Biochemist: The feature that stands out on this target is a phenylalanine on a helix, offered to the binder like a greasy knob. The protein is a sarcosine oxidase subunit gamma family member from Hoeflea sp., and the binder is a 92-residue minibinder.
Target sequence: MPDRATPSMTPPANRLHRTVLSEAKPQESESIRIAPLPEGHVVEVLAKTTGADLRSNLESLTSKDTACPVRAGGPGQWFIVGNRPLSRSEMDVLLKSLEPKADCVDQSHGRIRIEIGGAKVEQVLAKGTAVDLALCAFPVGHATPTQIGHVSTHLTRTAQDNFEIMVLRGFAQSLWDEICLMAREYT
Starting binder sequence: SLKDDIQNLIDEAEKLLKLGLKSEPYRNLAEQFLNDVRSMRDYYDEVVDDDDDEDDEELEDMYDELKDQREQVLDILFKNDKEFEEIKRRFR

Modelled complex:
């Protein structure tokens, strides 16, 4: 059985922090870009009340440093995402403000993001996911969990020709290798 | 063996889901964990043809991450002792 009731949210004490994708080389051609995004913040949010829609509240709490700072994760679940790491006090304020309505997990070190974009981005992603990526079916701001290859991911369209793929840190290298293989004909 | 460890995580996640999580986001959290462990199993099946392949560095990274995610999932689910007291007893 677990020996704790509440996970620790102290980033400097996170013993699992390690450099991921340190040897990955960004891929860039006329038609496709693939790069790891720098470490920022990722907060997983689980609504305590069945059927609650927290999106509007969460958007009021986000930084303005990224496209699509609030992303759907599934029923009653969201991610708050930003490009800048939050200080300990900033994270504490955020989590405290949400505590009445949600359980939150600071995943800033547990999940990483990979950017993929370019004119051929939908063709590349279609090799690895069954999600309908046409703009009308997956508009800017839309996000969903999906497998890419054998890897569980979370996919967001952040602009017309740009997506972000979020993945558990321990799966990042496997995902990176798969995406680069999917893009091989354009790189 | 690592194969047995992966199956134990799958069995644990499936048991957790069968114990009747009432709220959708907590059920989705457990389902997400199950899917993550299944992703590792699928990778294992792809790369491990013979016993010598169990030294894969990516398998180590996946397993370490899944152990950490398991702890976070259980901590969230069990912090509401009133709702999960019976589940906590049966999960053992």
């Amino acid at each position: 059985m677990p020996d704790r009731a509440t996970p620790s949210m102290t980033p400097p004490a996170n013993r699992l922090h390690r450099t991921v994708l340190s040897e990955a080389k960004p891929q860039e051609s006329e038609s496709i870009r693939i790069a790891p995004l720098p470490e920022g913040h990722v907060v997983e949010v689980l609504a305590k009340t069945t059927g609650a829609d927290l999106r509007s509240n969460l958007e009021s709490l986000t930084s303005k440093d990224t496209a699509c700072p609030v992303r759907a994760g599934g029923p009653g679940q969201w991610f708050i995402v930003g490009n800048r790491p939050l200080s300990r006090s900033e994270m504490d304020v955020l989590l405290k403000s949400l505590e009445p309505k949600a359980d939150c997990v600071d995943q800033s070190h547990g999940r990483i993001r990979i950017e993929i974009g370019g004119a051929k981005v939908e063709q590349v992603l279609a090799k690895g996911t069954a999600v309908d990526l046409a703009l009308c079916a997956f508009p800017v701001g839309h996000a969903t969990p999906t497998q890419i290859g054998h890897v569980s991911t979370h996919l967001t369209r952040t602009a017309q020709d740009n997506f972000e793929i979020m993945v558990l840190r321990g799966f990042a290298q496997s995902l990176w290798d798969e995406i680069c293989l999917m893009a091989r004909e354009y790189t | 063996s690592l194969k047995d460890d992966i199956q134990n995580l799958i069995d644990e996640a499936e048991k957790l889901l069968k114990l009747g999580l009432k709220s959708e986001p907590y059920r989705n959290l457990a389902e997400q964990f199950l899917n993550d462990v299944r992703s590792m199993r699928d990778y294992y099946d792809e790369v491990v043809d013979d016993d010598d392949d169990e030294d894969d560095e990516e398998l180590e990274d996946m397993y370490d991450e899944l152990k950490d995610q398991r702890e976070q999932v259980l901590d969230i689910l069990f912090k509401n002792d009133k709702e999960f007291e019976e589940i906590k007893r049966r999960f053992r």
How does the binder meet that phenylalanine?

Structural biologist: It is the target's F171, and the binder's helices 2 and 3 close around it with S39, M40, M62 and L66. Around that greasy center the target is polar and charged, with R18, D103 and D177, plus a glycine- and proline-rich loop at G73 to G76. All of this is computed: the structures and the binding outcomes alike come from a prediction model, not from measurements.

Biochemist: Take the mutant E46L with Q69M. In the binder's helix 2, E46 only brushes the target's H150. In helix 3, Q69 hydrogen-bonds to the target's Q107 and packs against L168. What happens?

Structural biologist: Predicted affinity decreases, so the parent sequence stays. L46 now packs on H150, but M69 makes only slight contact with Q107, R111 and L168. A likely reason is that methionine cannot replace the glutamine's hydrogen bond to Q107, though the pair doesn't separate the two mutations.

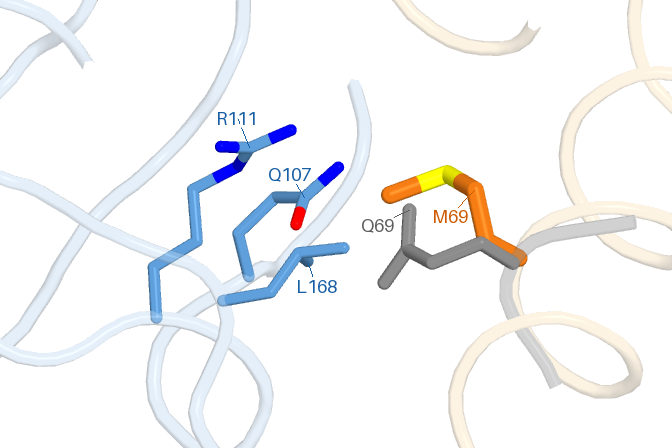
Close-up of Q69M, with the old side chain in gray, the new one in orange and the target's Q107, R111 and L168 in blue. Throughout, dashed lines are the polar contacts of just the one model drawn; the text counts only contacts that most of the models share.

Biochemist: Now E24Y with D68S. E24, at the start of helix 2, packs on the target's P75. D68, in helix 3, has no lasting target contact.

Structural biologist: The calculation sees no real difference, and the parent sequence is kept. Y24 still packs on P75, and S68 touches nothing steadily, as before. Presumably the proline offers a surface that either side chain can lie against.

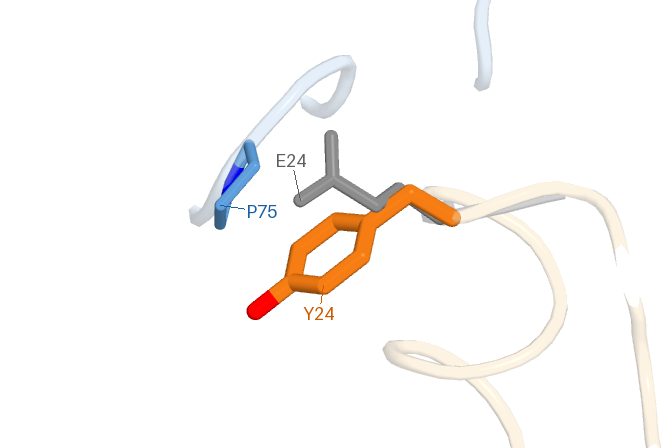
Close-up of E24Y beside the target's P75.

Biochemist: The same position changes differently in E24D with E58R. E58, in helix 3, packs on the target's Q173 but sits near D177, another acid.

Structural biologist: This mutant is predicted to bind better, and it becomes the new parent sequence, carrying D24 and R58. D24 keeps the contact with P75. R58 still packs on Q173 and now forms a salt bridge with D177. Replacing a like-charge clash with an attraction is the probable reason, although the two mutations arrive together.

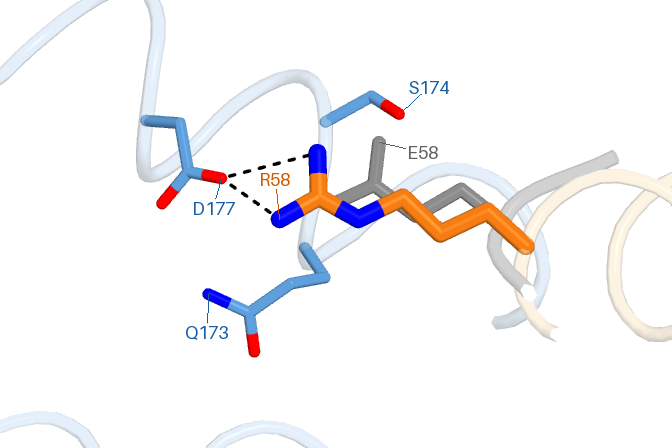
Close-up of E58R with the target's Q173, S174 and D177.

Biochemist: What about R58H with E65H? R58 has its salt bridge to D177, and E65, also in helix 3, packs on the target's L168 and G170.

Structural biologist: It falls far behind in the prediction, so the parent sequence stands. H58 only grazes G170 and Q173, H65 packs on G110 instead, and the binder shifts on the target. Q69 loses its hydrogen bond to Q107, and L66 its packing on F171. Loss of the firm positive charge facing D177 may contribute, but the shift blurs any single cause.

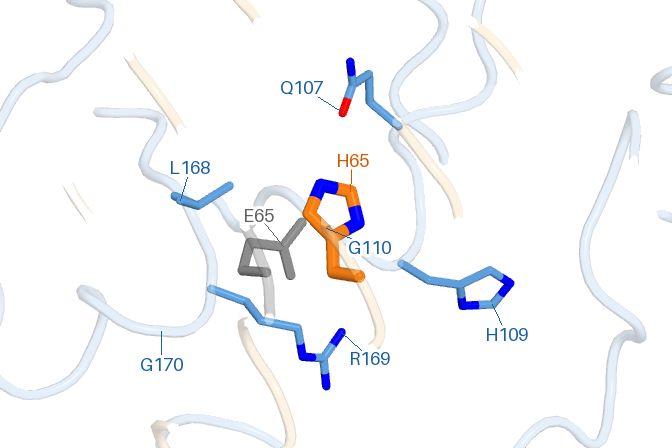
Close-up of E65H with the target's Q107, H109, G110, L168, R169 and G170.

Biochemist: Consider D61S with E65K. D61, in helix 3, forms a salt bridge with the target's R18, while E65 packs on L168 and G170.

Structural biologist: The mutant is strongly disfavored by the calculation, and the parent sequence remains. S61 has only a faint contact with R169, and K65 a faint one with H109. The long, basic lysine probably suits this spot poorly, since the packing on L168 and G170 is gone. The lost salt bridge at 61 could matter too; this pair can't divide the blame.

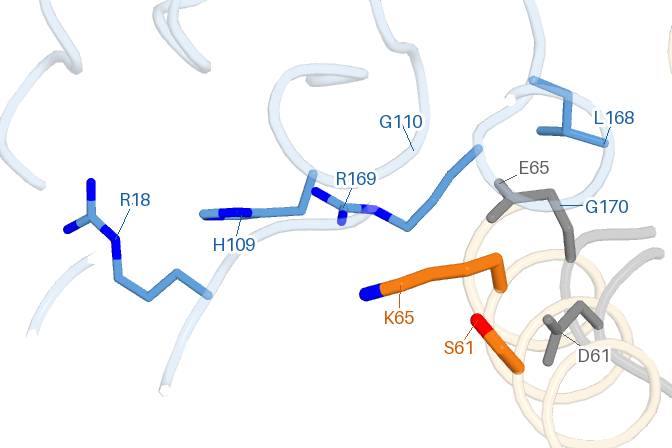
Close-up of E65K and D61S with the target's R18, H109, G110, L168, R169 and G170.

Biochemist: E65D with K79D shortens the acid at 65 and reverses the charge at 79. K79, near the end of helix 3, forms a salt bridge with the target's D103.

Structural biologist: It underperforms in silico, and the parent sequence is unchanged. D65 looks well placed: its side chain hydrogen-bonds to the backbone of R169 and G170, and it packs on G170. D79, however, has no steady contact. An acid facing the acidic D103 is the likelier weakness.

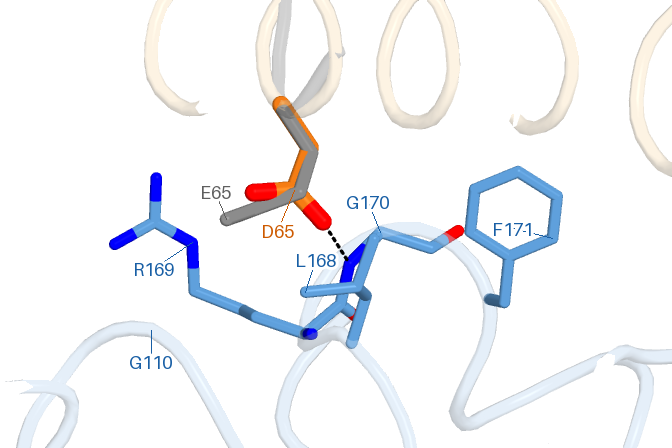
Close-up of E65D with the target's G110, L168, R169, G170 and F171.

Biochemist: Then P25R with R58V. P25, in the first turn of helix 2, packs on the target's L46 and G76. R58 still pairs with D177.

Structural biologist: Predicted affinity decreases sharply, so neither mutation is carried forward. R25 does find partners, packing on A47 and K48 and hydrogen-bonding to their backbone. V58 merely brushes G170, and nearby Y26 loses its contacts with D103. Valine has no charge to offer D177, which is a plausible part of the loss.

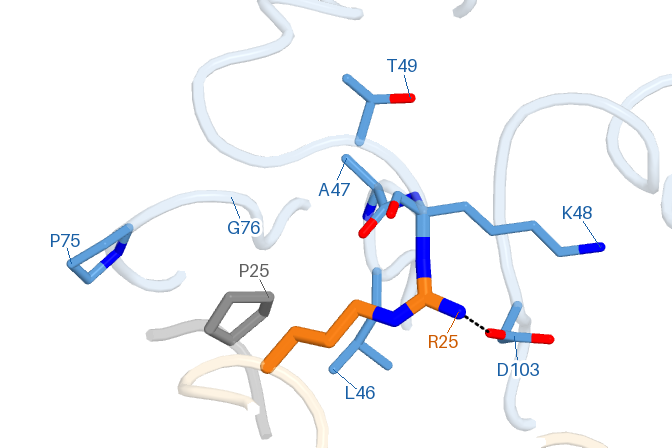
Close-up of P25R with the target's L46, A47, K48, T49, P75, G76 and D103.

Biochemist: P25F with Q32S puts an aromatic ring at 25 instead. Q32, further along helix 2, has light contacts with the target's E44, Q77 and P145.

Structural biologist: The mutant comes out behind in the prediction, and the parent sequence holds. F25 packs on L46 and A47, S32 reaches nothing steadily, and the binder shifts. S39 gives up its packing on F171, and Y26 its packing on D103. The ring's bulk may be what pushes the helix out of place, though Q32S is a second suspect.

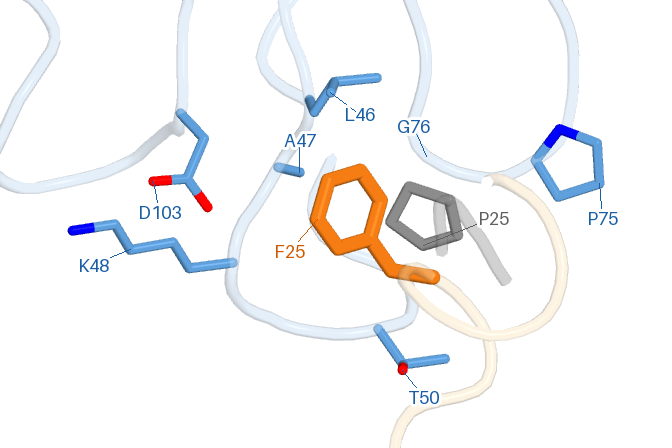
Close-up of P25F with the target's L46, A47, K48, T50, P75, G76 and D103.

Biochemist: R58K with K79R exchanges one basic residue for another at both positions, where the parent has salt bridges to the target's D177 and D103.

Structural biologist: The prediction is level, and the parent sequence stays. K58 keeps both the packing on Q173 and the salt bridge with D177, and R79 keeps its bridge to D103. The positive charge seems to count for more than which basic side chain carries it.

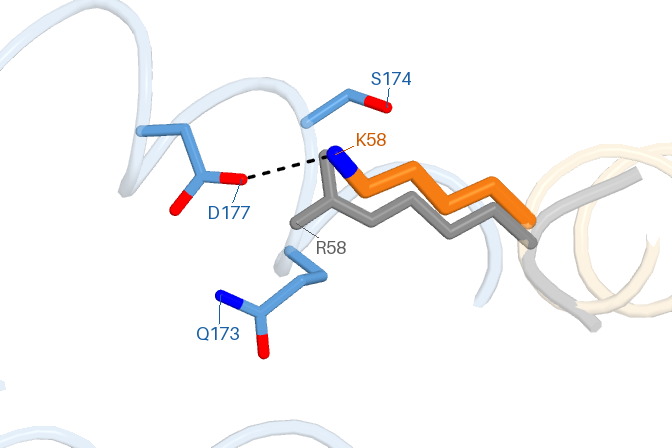
Close-up of R58K with the target's Q173, S174 and D177.

Biochemist: E65D returns, now with L66V. L66, in helix 3, is one of the residues packing on F171.

Structural biologist: Predicted binding is essentially unchanged, so the parent sequence is kept. D65 again hydrogen-bonds through its side chain to the backbone of R169 and G170, and V66 still packs on F171. The smaller valine is still nonpolar, which probably explains why it is tolerated.

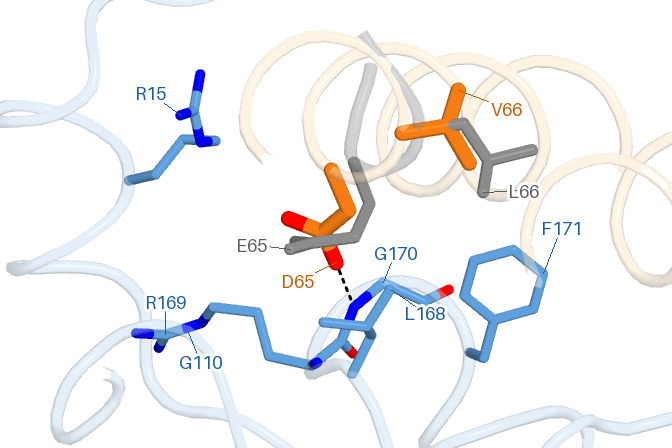
Close-up of E65D and L66V with the target's R15, G110, L168, R169, G170 and F171.

Biochemist: In N28Y with Q72R, both residues grow. N28, in helix 2, lightly touches the target's G74, P75 and Q77. Q72, in helix 3, packs on V105 and hydrogen-bonds to Q107.

Structural biologist: Neither sequence pulls ahead in silico, and the parent sequence remains. Y28 packs more fully on G74, P75 and Q77. R72 gains a salt bridge with E44 but loses the hydrogen bond to Q107 and sits near the like-charged R111. Those gains and losses may simply cancel.

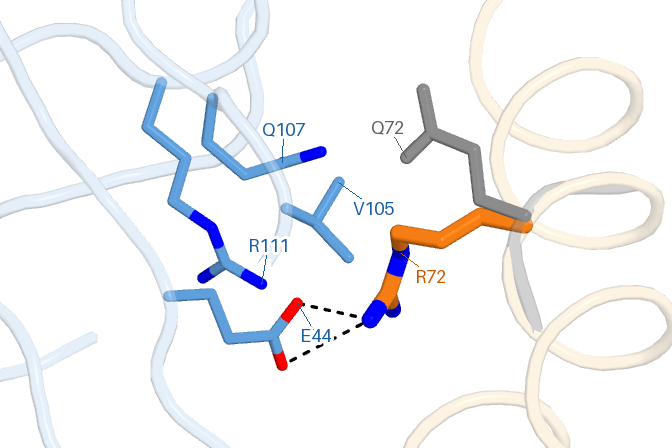
Close-up of Q72R with the target's E44, V105, Q107 and R111.

Biochemist: D61N with K79L removes a charge at each of two positions, one bridged to the target's R18 and the other to D103.

Structural biologist: The calculation finds the mutant about equal to the parent sequence, which stays. Both salt bridges vanish: N61 only skims G170, and L79 has no steady contact. Q32 gains a hydrogen bond to E44, but the contacts don't really explain why so little changes. At least in this pairing, neither bridge looks indispensable.

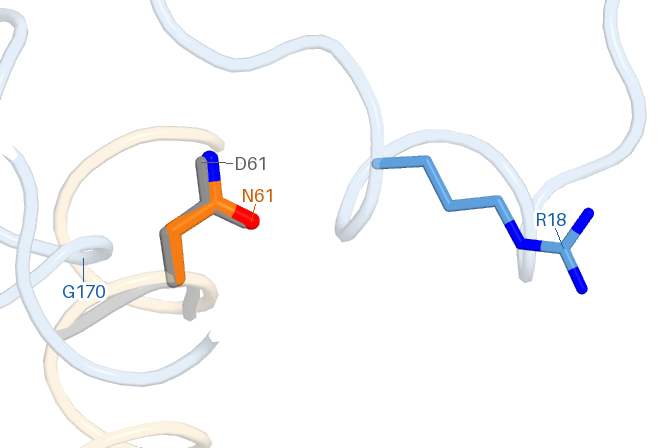
Close-up of D61N with the target's R18 and G170.

Biochemist: P25A with E65S trims two side chains. P25 packs on the target's L46 and G76, and E65 on L168 and G170.

Structural biologist: This mutant outperforms the parent sequence in silico and replaces it, so A25 and S65 join D24 and R58. A25 keeps the same two contacts, while the side chain of S65 hydrogen-bonds to the backbone of G170. Elsewhere, N28 gains a hydrogen bond to the backbone of G73, and L2 packs on R4. Small side chains appear to fit closely at both places, but the pair doesn't show which mutation matters more.

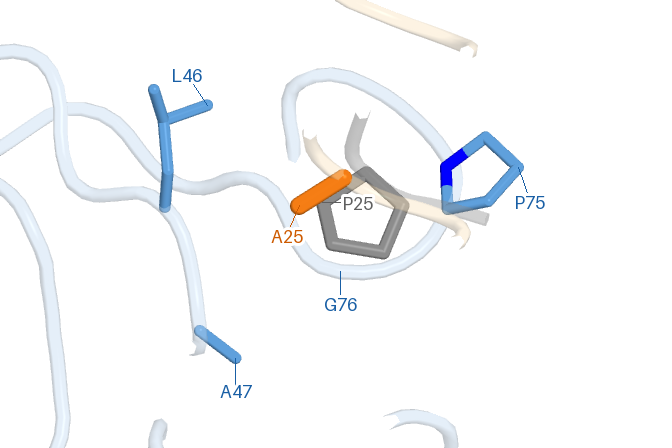
Close-up of P25A with the target's L46, A47, P75 and G76.

Biochemist: E46L comes back, this time with Y63L. In the new parent sequence E46 has no steady target contact, and Y63, in helix 3, barely reaches the target's T6.

Structural biologist: Predicted affinity holds steady, and the parent sequence is retained. Neither leucine makes a steady contact. Q32 swaps its packing on P145 for hydrogen bonds to G73 and Q77, while L2 and E60 lose contacts with R4 and P7. With so little touching the target at 46 and 63, a flat result is unsurprising.

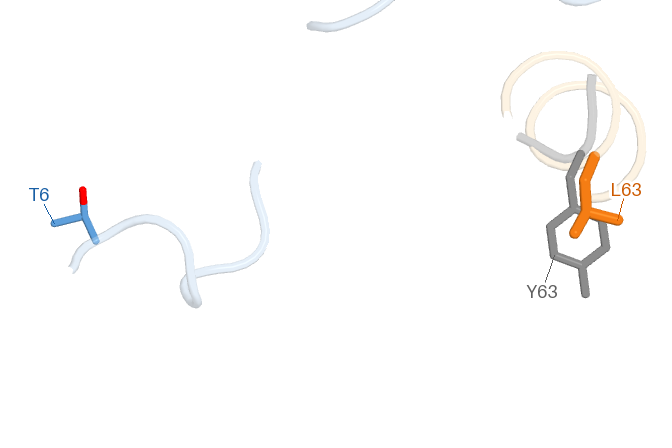
Close-up of Y63L with the target's T6.

Biochemist: S23A with N28T changes the loop before helix 2 and the helix itself. S23 lightly touches the target's A47, K48 and T50. N28 hydrogen-bonds to Q77 and to the backbone of G73, and packs on G74 and P75.

Structural biologist: The two sequences tie in the prediction, so the parent sequence stays. A23 keeps the same light contacts. T28 packs on G74 and Q77 and hydrogen-bonds to the backbone of P75. Threonine is also polar, so it can plausibly stand in for asparagine on this loop.

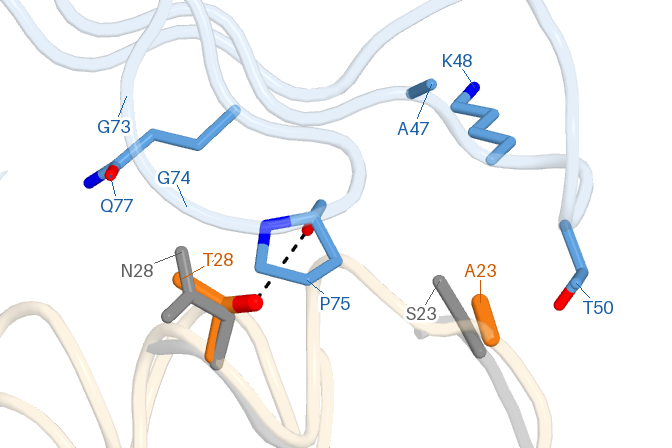
Close-up of N28T and S23A with the target's A47, K48, T50, G73, G74, P75 and Q77.

Biochemist: F33W with K67L alters two residues, in helices 2 and 3, that have no steady contact with the target.

Structural biologist: The calculation favors neither, and the parent sequence is kept. W33 and L67 stay clear of the target too. The binder shifts somewhat and several contacts at the edge rearrange, yet predicted affinity hardly moves. Their distance from the target is the simplest explanation.

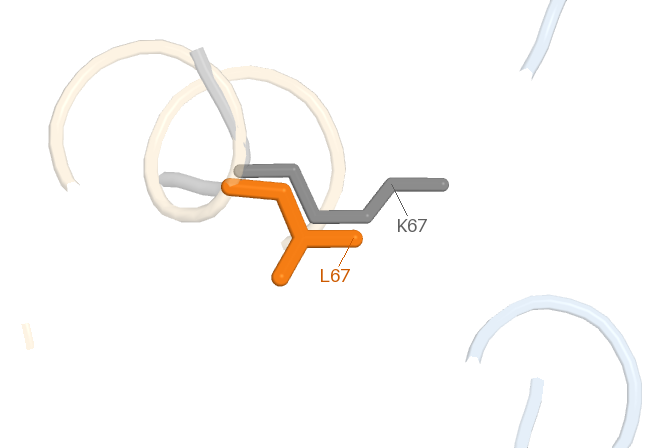
Close-up of K67L, with no target residue near enough to be drawn.

Biochemist: L2I with S23A pairs a change in helix 1 with the loop mutation seen earlier. L2 packs on the target's R4.

Structural biologist: The mutant is predicted to bind about as well as the parent sequence, which stays in place. I2 packs on M1 instead of R4, and A23 keeps its light touches. Leucine and isoleucine are similar in size and greasiness, so the small effect makes sense.

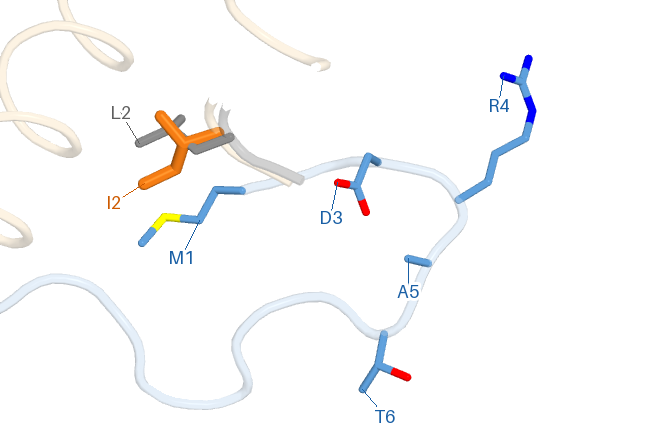
Close-up of L2I with the target's M1, D3, R4, A5 and T6.

Biochemist: D36N comes with K67L. D36, in the middle of helix 2, hydrogen-bonds to the target's S152 and packs on L168.

Structural biologist: Again there is no clear change in silico, and the parent sequence is not replaced. N36 still packs on L168 but loses the hydrogen bond to S152, while D42 gains one to H150. That exchange may balance out.

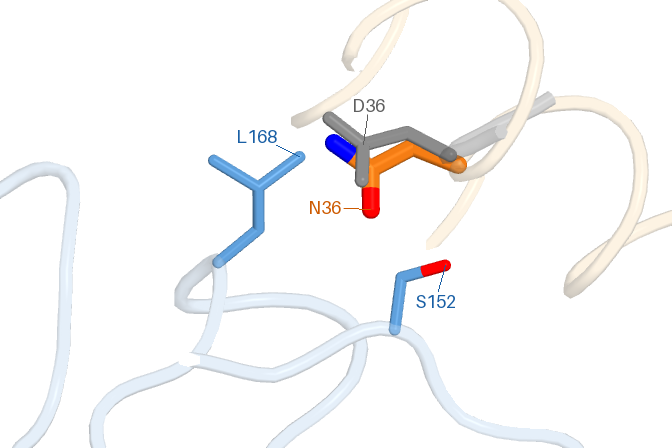
Close-up of D36N with the target's S152 and L168.

Biochemist: Which sequence stands as the best overall?

Structural biologist: The one carrying E24D, P25A, E58R and E65S, which is predicted to bind better than the starting design.
Final binder sequence: SLKDDIQNLIDEAEKLLKLGLKSDAYRNLAEQFLNDVRSMRDYYDEVVDDDDDEDDERLEDMYDSLKDQREQVLDILFKNDKEFEEIKRRFR

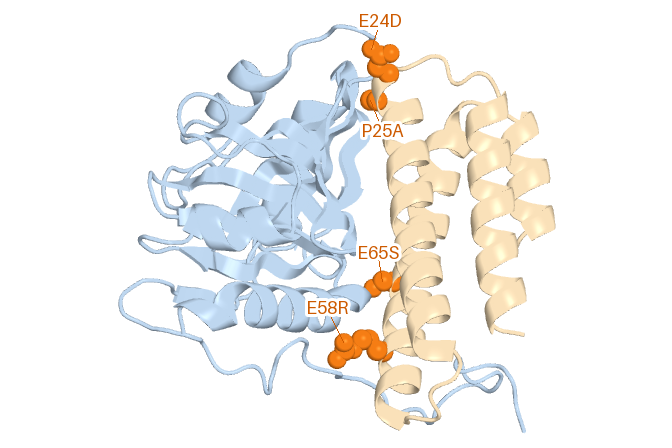
The whole final complex, with the target in pale blue, the binder in pale orange and the side chains that differ from the start as orange spheres.

Biochemist: So what does this target want from a binder?

Structural biologist: The predictions favor a nonpolar center on F171, supplied by M40, M62 and L66; valine also serves at 66. At 58 they favor a basic residue facing D177. Arginine and lysine come out level, while histidine and valine appear only in mutants with large predicted losses.

Position 65 seems to want something short that can hydrogen-bond to the backbone of G170. Serine is in the best sequence and aspartate can hold level, but histidine and lysine accompany steep drops. At 25, small alanine is favored over proline, with phenylalanine and arginine best avoided. Each of these readings carries some doubt, because the mutations were always paired.

Biochemist: And the other polar positions?

Structural biologist: Keeping Q69 looks prudent: Q69M appears only in a losing pair, and its partner E46L is neutral later, in a different parent sequence. At 79, lysine or arginine suits D103 and leucine is tolerated, but aspartate is a risk. D61 can become asparagine without a predicted penalty, at least alongside K79L. Positions 28, 36 and 72 accept the polar or larger replacements described here, and 33, 46, 63 and 67 have little predicted influence on binding.